Mutating a nanobody against the UPF0122 protein GX395_02525

The target, UPF0122 protein GX395_02525 from Bacillota: MDDLARRALRYDFYGSLLTEKQRQYYDLYFQQDLSLGEISELQGISRTAVYDLLKRTDEALLQYEEKLGLVQKYLAGQAVFQELKQKLEALKEKTAVATGDHSGLNTEISDLWQQVGELLQKLEDSW

The starting nanobody: EVQLVESGGGVVQPGGSLRLSCVASRIDLMFLDIAWYRQTPGNQRDWLATIKHNGKTKYADSVKGRFTVSRDNAKNTVYLQMNSLRPEDTALYYCRDDFDDYWGQGTLVTVSS

A model of the two together, with the target as the first chain:
């Protein structure tokens, strides 16, 4: 299952570098869940030919990731981003407690936290 | 030639559990749909469960809720977890891919007191 998610990300990042035929077969197998036999019957070629094409396509995607590392950078960035969101939420909670005695400062801090939250969402969405 | 090797069979008491393994070689498991079958003497082989390359599963009614099939692509292995075993589950168990017409030797499961 974890391997399936990483494979989907490689296809998301590098699928445009594949030929149309490679994308067609990869979609049939991994997105539409057809078996090798079903694809073989649909496309009119042998199961071995379908397997060889899928294997070469998956190897190409792995090679692109080995050289470019975009999936790994995306995953690492998501992990850091989630940790940052957690720390900012903790700070928001602590400043809300600390500023309970300062109503004017409370409003200003609340506005800043909203702005930070919006910026974080924009950054996360840009990936 | 694809090779699938079953293991993990043995003797268990009724109500017990056992986990079977199906190790694939020469073909990456991510390109295989794997099914489990069992056979008692004098009978044809019965389909039990299938796990597709995307992890989706199907089960025969006779084992639904008691058996769970799973896969570990890093180990090139499919598992059959068998719980709440009954004497009628005594059989020779096989795994099979969607490439070959070949049946291996299987792994024997015996459920008895």
């Amino acid at each position: 299952m974890d391997d399936l998610a990483r494979r989907a990300l490689r296809y998301d990042f590098y699928g445009s570098l594949l030929t149309e035929k490679q994308r067609q077969y990869y979609d049939l197998y991994f997105q539409q869940d057809l078996s090798l036999g079903e694809i073989s019957e649909l496309q009119g070629i042998s199961r071995t030919a379908v397997y060889d094409l899928l294997k070469r396509t998956d190897e190409a995607l792995l090679q692109y990731e080995e050289k470019l590392g975009l999936v790994q950078k995306y995953l690492a960035g998501q992990a850091v981003f989630q940790e940052l969101k957690q720390k900012l939420e903790a700070l928001k909670e602590k400043t809300a407690v600390a500023t309970g005695d300062h109503s004017g400062l409370n409003t200003e801090i609340s506005d800043l936290w909203q702005q930070v939250g919006e910026l974080l969402q924009k950054l996360e969405d840009s990936w | 030639e694809v090779q699938l090797v079953e293991s993990g069979g043995g003797v268990v008491q009724p109500g017990g559990s056992l986990r079977l393994s199906c190790v694939a070689s020469r073909i990456d498991l991510m390109f295989l749909d794997i099914a489990w079958y069992r056979q008692t003497p004098g009978n044809q082989r019965d389909w039990l469960a299938t796990i597709k390359h995307n992890g989706k599963t199907k089960y025969a009614d006779s084992v639904k809720g008691r058996f769970t099939v799973s896969r570990d692509n890093a180990k090139n292995t499919v598992y059959l977890q068998m719980n709440s075993l009954r004497p009628e589950d005594t059989a020779l168990y096989y795994c099979r891919d969607d490439f070959d017409d070949y049946w291996g030797q299987g792994t024997l499961v015996t459920v008895s007191s």

The site on the target was mostly helical, including Leu4, Arg7, Tyr29, Phe30, Leu36, Glu38 and a stretch from Arg47 to Asp58, with Asp33 in a loop. Numbering is sequential along each chain rather than by an antibody scheme. All structures and binding outcomes here are in silico predictions, not measurements. Each round mutated the best nanobody so far, called the template, and was compared with it.

Round 1. In CDR2, asparagine 54, which hydrogen-bonded to target Asp33, was changed to lysine. This was predicted to be advantageous, and the mutant became the template. Lys54 still touched Asp33 but also lay against target Phe30 and hydrogen-bonded to its backbone, so its longer reach probably helped. Binder Leu32 gained a backbone bond to target Tyr29, while binder Lys56 lost its salt bridge to Asp33.

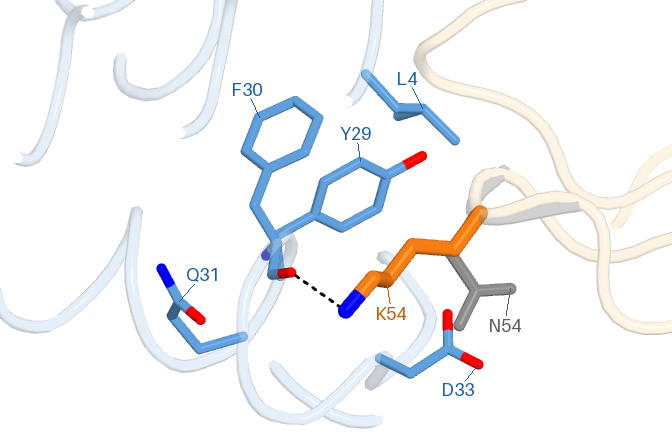
Asparagine 54 (gray) to lysine (orange), with target Tyr29, Phe30 and Asp33 in blue. Each close-up shows one of several predicted models, with close polar atoms joined by dashes; the text counts only contacts that most of the models share.

Round 2. Two CDR2 mutations came together, histidine 53 to tyrosine and lysine 56 to arginine. His53 had packed against and hydrogen-bonded to target Tyr29 and Asp33, whereas Lys56 only grazed Asp33. The pair was predicted to be severely damaging. No reliable binding arrangement emerged, leaving no contacts to interpret.

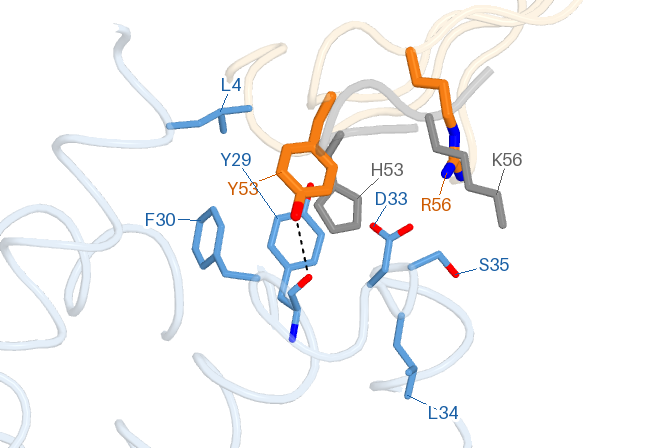
Histidine 53 to tyrosine and lysine 56 to arginine, with target Tyr29 and Asp33.

Round 3. Aspartate 28 in CDR1, which brushed target Tyr51, went to glutamate, and histidine 53, bonded to target Tyr29 and Asp33, went to glycine. The prediction was that this would be damaging. Glu28 formed a salt bridge with target Lys55, but Gly53 hardly reached Tyr29. The nanobody shifted, and its Phe31 and Leu32 lost their backbone bonds to Tyr29, suggesting that the histidine had helped hold it in place.

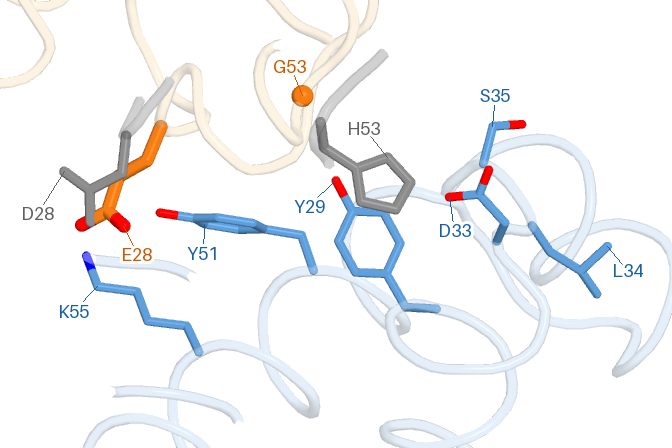
Aspartate 28 to glutamate and histidine 53 to glycine, with target Tyr29, Asp33 and Lys55.

Round 4. Methionine 30 in CDR1 became isoleucine, and lysine 52 in CDR2 became arginine. Met30 had touched target Asp58 and made a backbone bond to Tyr29, while Lys52 had bonded to the backbone of target Asp33. Together they were predicted to be advantageous, and both entered the template. The backbone bonds survived, Ile30 settled against target Leu4, Arg7 and Phe30, and Arg52 formed salt bridges with Asp33 and Glu38. Either the hydrophobic fit or the charge pairing could have contributed.

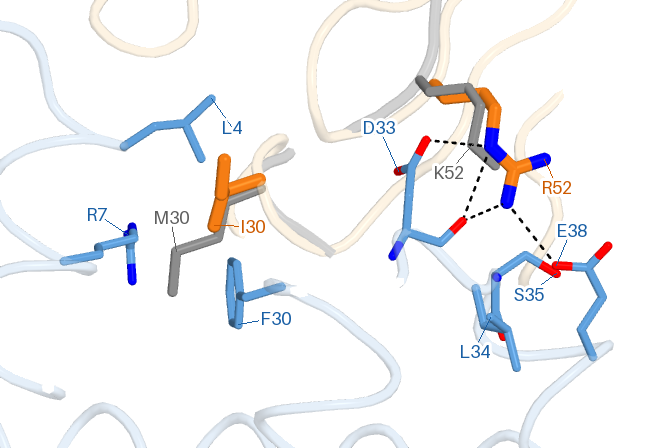
Methionine 30 to isoleucine and lysine 52 to arginine, with target Leu4, Arg7, Phe30, Asp33 and Glu38.

Round 5. Histidine 53 went to serine, as did phenylalanine 99 in CDR3. The first had engaged target Tyr29 and Asp33, and the second target Leu36, Thr48 and Tyr51. This was predicted to be highly damaging, and no dependable complex was obtained. Removing rings from two parts of the interface probably cost too much packing.

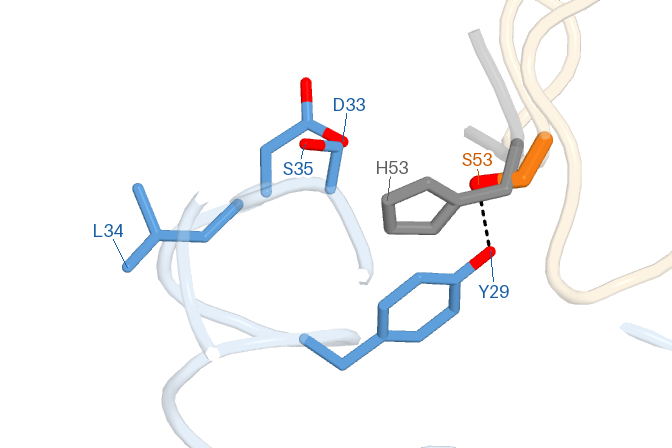
Histidine 53 to serine, with target Tyr29 and Asp33.

Round 6. Phenylalanine 31 in CDR1 and aspartate 98 in CDR3 each became tyrosine. Phe31 had lain against target Phe30, Tyr51, Leu54, Lys55 and Asp58, with a backbone bond to Tyr29, and Asp98 had hydrogen-bonded to target Leu36 and Arg47. The combination was predicted to be damaging. Tyr31 bonded to Asp58 but lost Tyr29, Tyr98 made no lasting contact, and binder Phe99 lost Leu36 and Thr48. The new hydrogen bond apparently could not offset these losses.

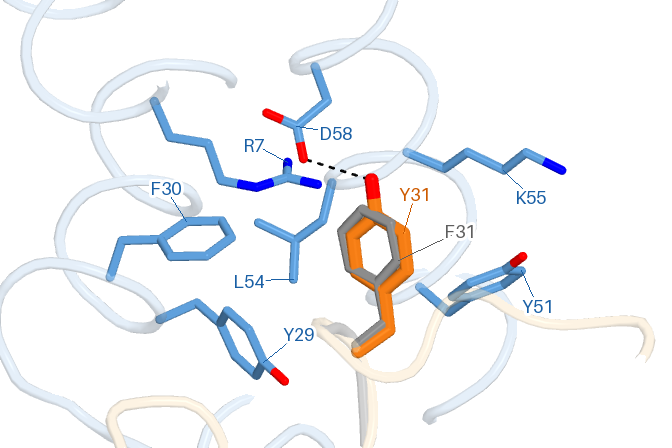
Phenylalanine 31 to tyrosine, with target Tyr29, Tyr51, Leu54, Lys55 and Asp58.

Round 7. Isoleucine 34, a CDR1 residue with no stable target contact, was shortened to valine. This was predicted to be tolerated, with little change, and the template kept isoleucine. Val34 also stayed clear of the target, which probably explains the indifference.

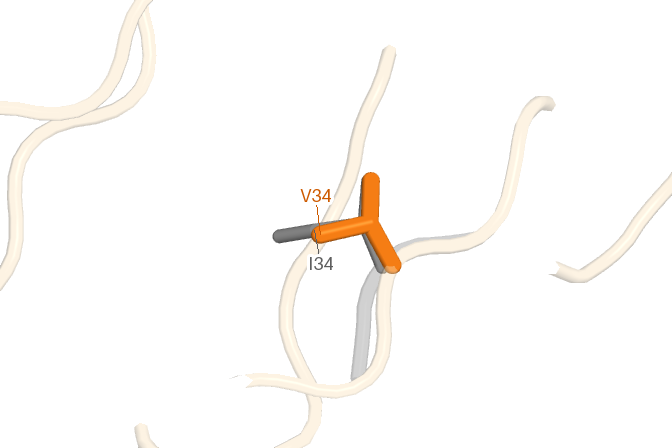
Isoleucine 34 to valine, with no target residue near enough to draw.

Round 8. Phenylalanine 31, packed against target Tyr51 and its neighbors, went to methionine, and arginine 52, paired with target Asp33 and Glu38, went to aspartate. The predicted effect was very damaging. No credible complex resulted, but a negative charge facing two acids was a plausible cause, as was the missing ring.

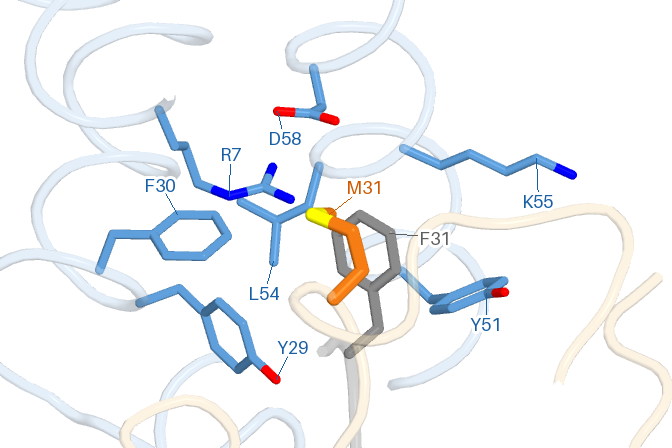
Phenylalanine 31 to methionine, with target Tyr29, Tyr51, Leu54 and Lys55.

Round 9. In CDR3, aspartate 100 became glutamate and aspartate 101 became serine. Neither had touched the target consistently. The pair was predicted to be advantageous and was carried into the template. The new residues made no lasting contact either. At target Arg47, binder Phe99 gained packing while Asp98 lost a backbone bond, but the contacts did not really explain the gain.

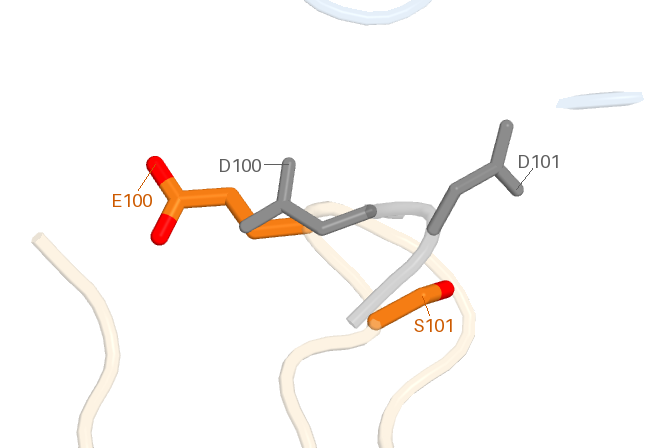
Aspartate 100 to glutamate and aspartate 101 to serine, with no target residue near enough to draw.

Round 10. Leucine 32 in CDR1, whose only contact was a backbone bond to target Tyr29, became tyrosine. This single mutation was predicted to be severely damaging. Tyr32 kept the bond and reached target Tyr51, while binder Ile27 lost its contact there. The larger ring may have crowded CDR1, although contacts gained elsewhere left the size of the drop unexplained.

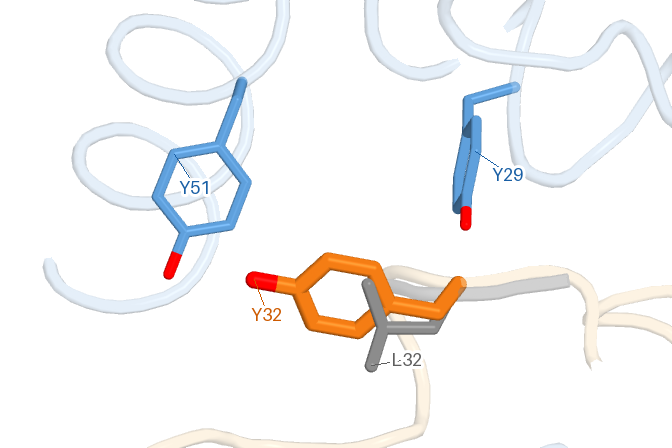
Leucine 32 to tyrosine, with target Tyr29 and Tyr51.

Round 11. Isoleucine 27 in CDR1, which rested on target Tyr51, went to alanine, and aspartate 28, with no regular partner, went to serine. The two were predicted to be strongly damaging. Ala27 still met Tyr51 and Ser28 skimmed it. Alanine offers less hydrophobic surface, which may have mattered, but the contacts changed little for such a large loss.

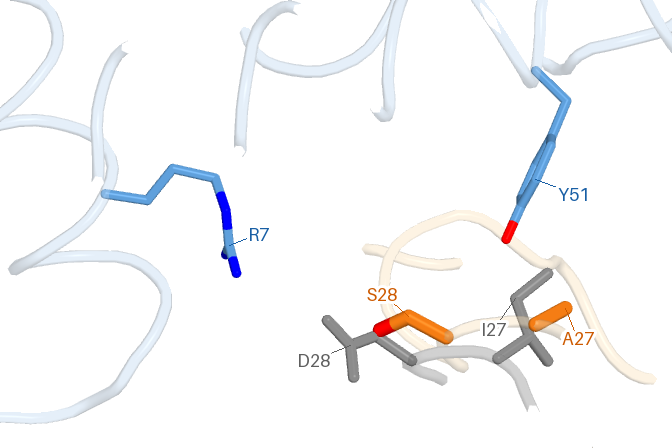
Isoleucine 27 to alanine and aspartate 28 to serine, with target Arg7 and Tyr51.

Round 12. Isoleucine 30 became lysine and phenylalanine 99 became tyrosine. Ile30 had sat against target Leu4, Arg7 and Phe30, and Phe99 against target Leu36, Arg47, Thr48 and Tyr51. The prediction was again highly damaging. Tyr99 kept most of its packing and hydrogen-bonded to Thr48. Lys30 traded its packing and its backbone bond to target Tyr29 for a salt bridge with Asp58, probably because a positive charge suited the partly hydrophobic patch beside Arg7 poorly.

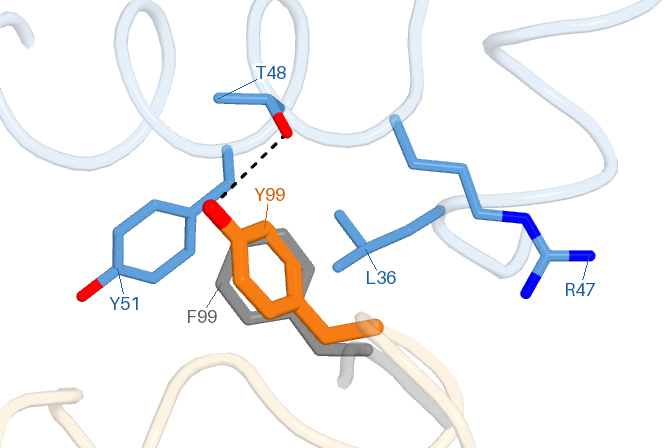
Phenylalanine 99 to tyrosine, with target Leu36, Arg47, Thr48 and Tyr51.

Round 13. Histidine 53, hydrogen-bonded to target Tyr29 and Asp33, was changed to methionine. On its own, this was predicted to be severely damaging. Met53 packed against target Leu4, Tyr29 and Phe30 but made no hydrogen bonds, and binder Arg52 lost its salt bridge to Asp33. The position seemed to need a compact polar ring, which hydrophobic packing could not replace.

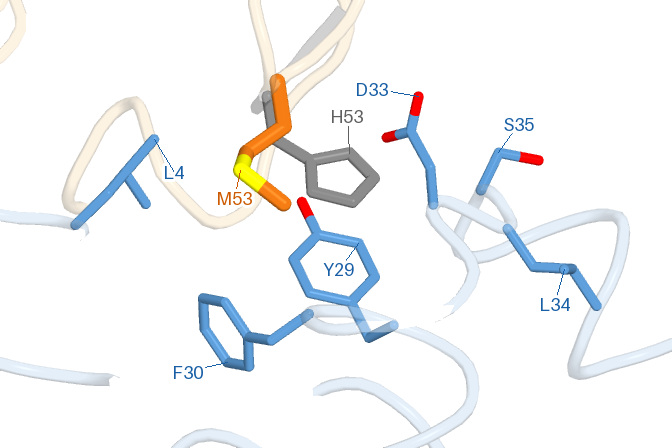
Histidine 53 to methionine, with target Leu4, Tyr29, Phe30 and Asp33.

Round 14. Phenylalanine 31, lying on target Tyr51, Leu54, Lys55 and Asp58, and histidine 53, engaging target Tyr29 and Asp33, both became tyrosine. This was predicted to be very damaging. Tyr31 kept most contacts, and Tyr53 still bonded to Asp33 and the Tyr29 backbone. However, binder Leu32 lost Tyr29, Arg52 lost target Glu38, and Lys54 lost its packing on target Phe30, suggesting that the extra bulk disturbed neighboring residues.

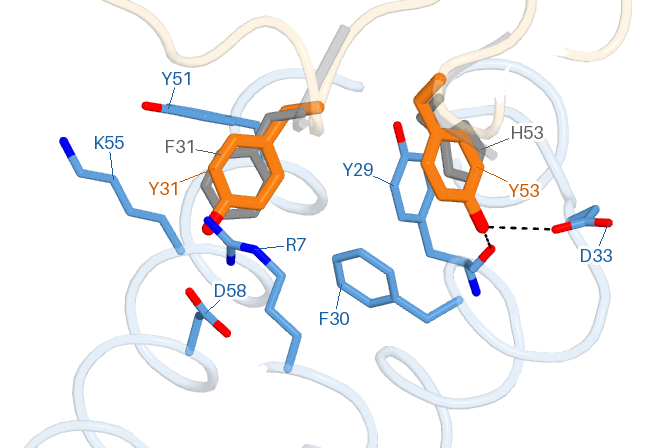
Phenylalanine 31 and histidine 53 to tyrosine, with target Tyr29, Asp33, Tyr51 and Lys55.

Round 15. Isoleucine 27, against target Tyr51, went to glycine, and phenylalanine 99, against target Leu36, Arg47, Thr48 and Tyr51, went to tyrosine. The outcome was predicted to be damaging. Gly27 scarcely met Tyr51, though binder Val2 and Asp28 now did, and Tyr99 lost Arg47. That partial replacement may explain why the drop was smaller than in round 11.

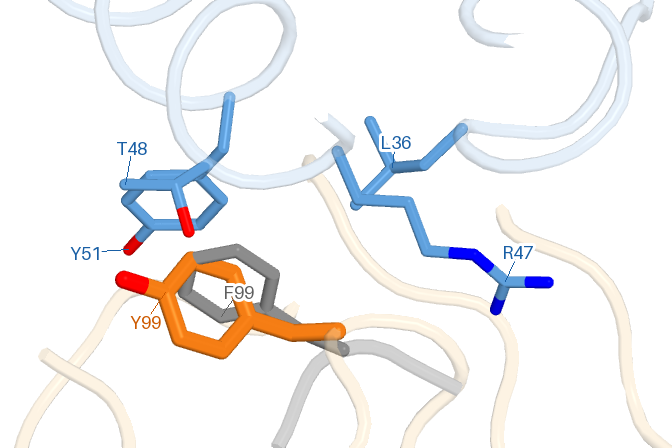
Phenylalanine 99 to tyrosine, with target Leu36, Arg47, Thr48 and Tyr51.

Round 16. Lysine 54, which touched target Phe30 and Asp33, reverted to asparagine, while phenylalanine 99, on the target's Leu36 and Tyr51 patch, became tyrosine. These were predicted to be damaging together. Tyr99 kept the same partners, but Asn54 reached only Asp33, with which binder Arg52 lost its salt bridge and His53 its hydrogen bond. Given round 1, the reversion was the likelier cause.

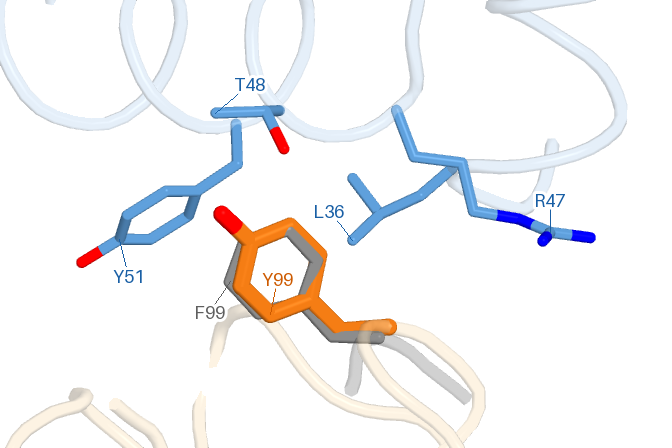
Phenylalanine 99 to tyrosine, with target Leu36, Arg47, Thr48 and Tyr51.

Round 17. Lysine 54, bonded to the backbone of target Phe30, became alanine, and lysine 56, at the fringe of target Asp33, became proline. The pair was predicted to be strongly damaging. Ala54 contacted only Asp33, Pro56 made no lasting contact, and binder Arg52 lost target Glu38. Despite new backbone bonds nearby, losing two positive charges or constraining CDR2 with proline could have hurt.

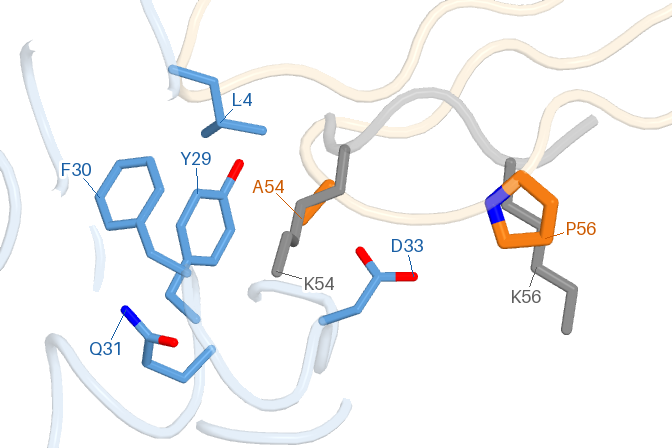
Lysine 54 to alanine and lysine 56 to proline, with target Phe30 and Asp33.

Round 18. Arginine 52, salt-bridged to target Asp33 and Glu38, was changed to valine. The mutation was predicted to be damaging. Val52 no longer held the target, and binder His53 lost its hydrogen bond to Asp33. Binder Lys54 took over the Asp33 salt bridge, perhaps limiting the harm.

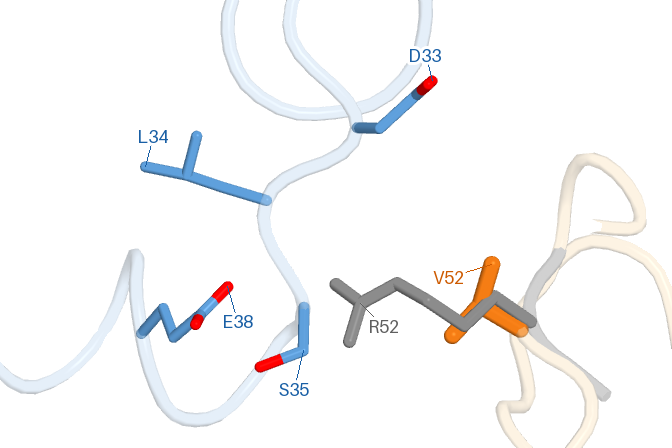
Arginine 52 to valine, with target Asp33 and Glu38.

Round 19. Isoleucine 30, against target Leu4, Arg7 and Phe30, was trimmed to valine. This was predicted to be tolerated, with no clear change, so the template stayed as it was. Val30 gave up only Leu4, suggesting that this contact was dispensable.

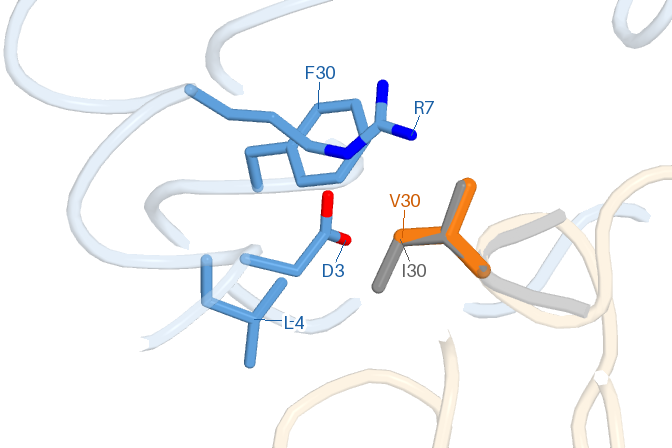
Isoleucine 30 to valine, with target Leu4, Arg7 and Phe30.

The best design was the round 9 template, with a confidently modelled interface and much better predicted binding than the start. It carried methionine 30 to isoleucine, lysine 52 to arginine, asparagine 54 to lysine, aspartate 100 to glutamate and aspartate 101 to serine.

Its sequence: EVQLVESGGGVVQPGGSLRLSCVASRIDLIFLDIAWYRQTPGNQRDWLATIRHKGKTKYADSVKGRFTVSRDNAKNTVYLQMNSLRPEDTALYYCRDDFESYWGQGTLVTVSS

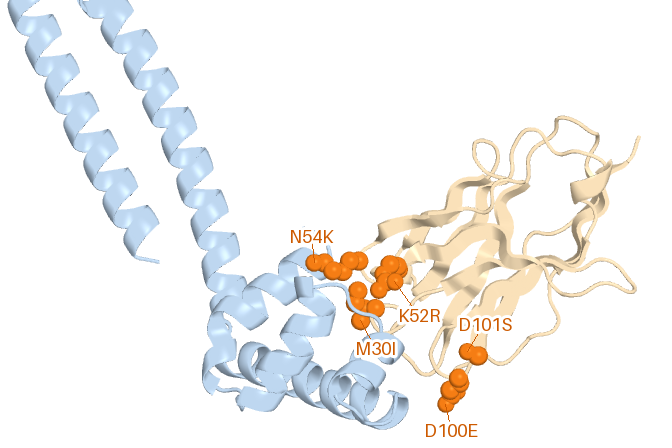
The final complex, with the target pale blue, the nanobody pale orange and the mutated side chains as orange spheres.

For this target, the predictions favor a positively charged CDR2 around the target's Asp33. Binder Arg52 bridged Asp33 and Glu38, and Lys54 reached target Phe30. Between them, the compact His53 bonded to target Tyr29 and Asp33, and every design that replaced it fared worse.

In CDR1, they favor isoleucine or valine at 30 against target Arg7 and Phe30, and leucine over tyrosine at 32, with backbone bonds from positions 30 to 32 onto target Tyr29. Hydrophobic binder residues Ile27, Phe31 and Phe99 gathered around target Tyr51 and look worth keeping, though each was only changed alongside another residue. Glu100 and Ser101 were favored as a pair, for unclear reasons.

The predictions argue against removing the positive charge at 52, shortening 54, replacing the histidine at 53 or enlarging 32. Less directly, they also discourage lysine at 30 and small side chains at 27 or 99.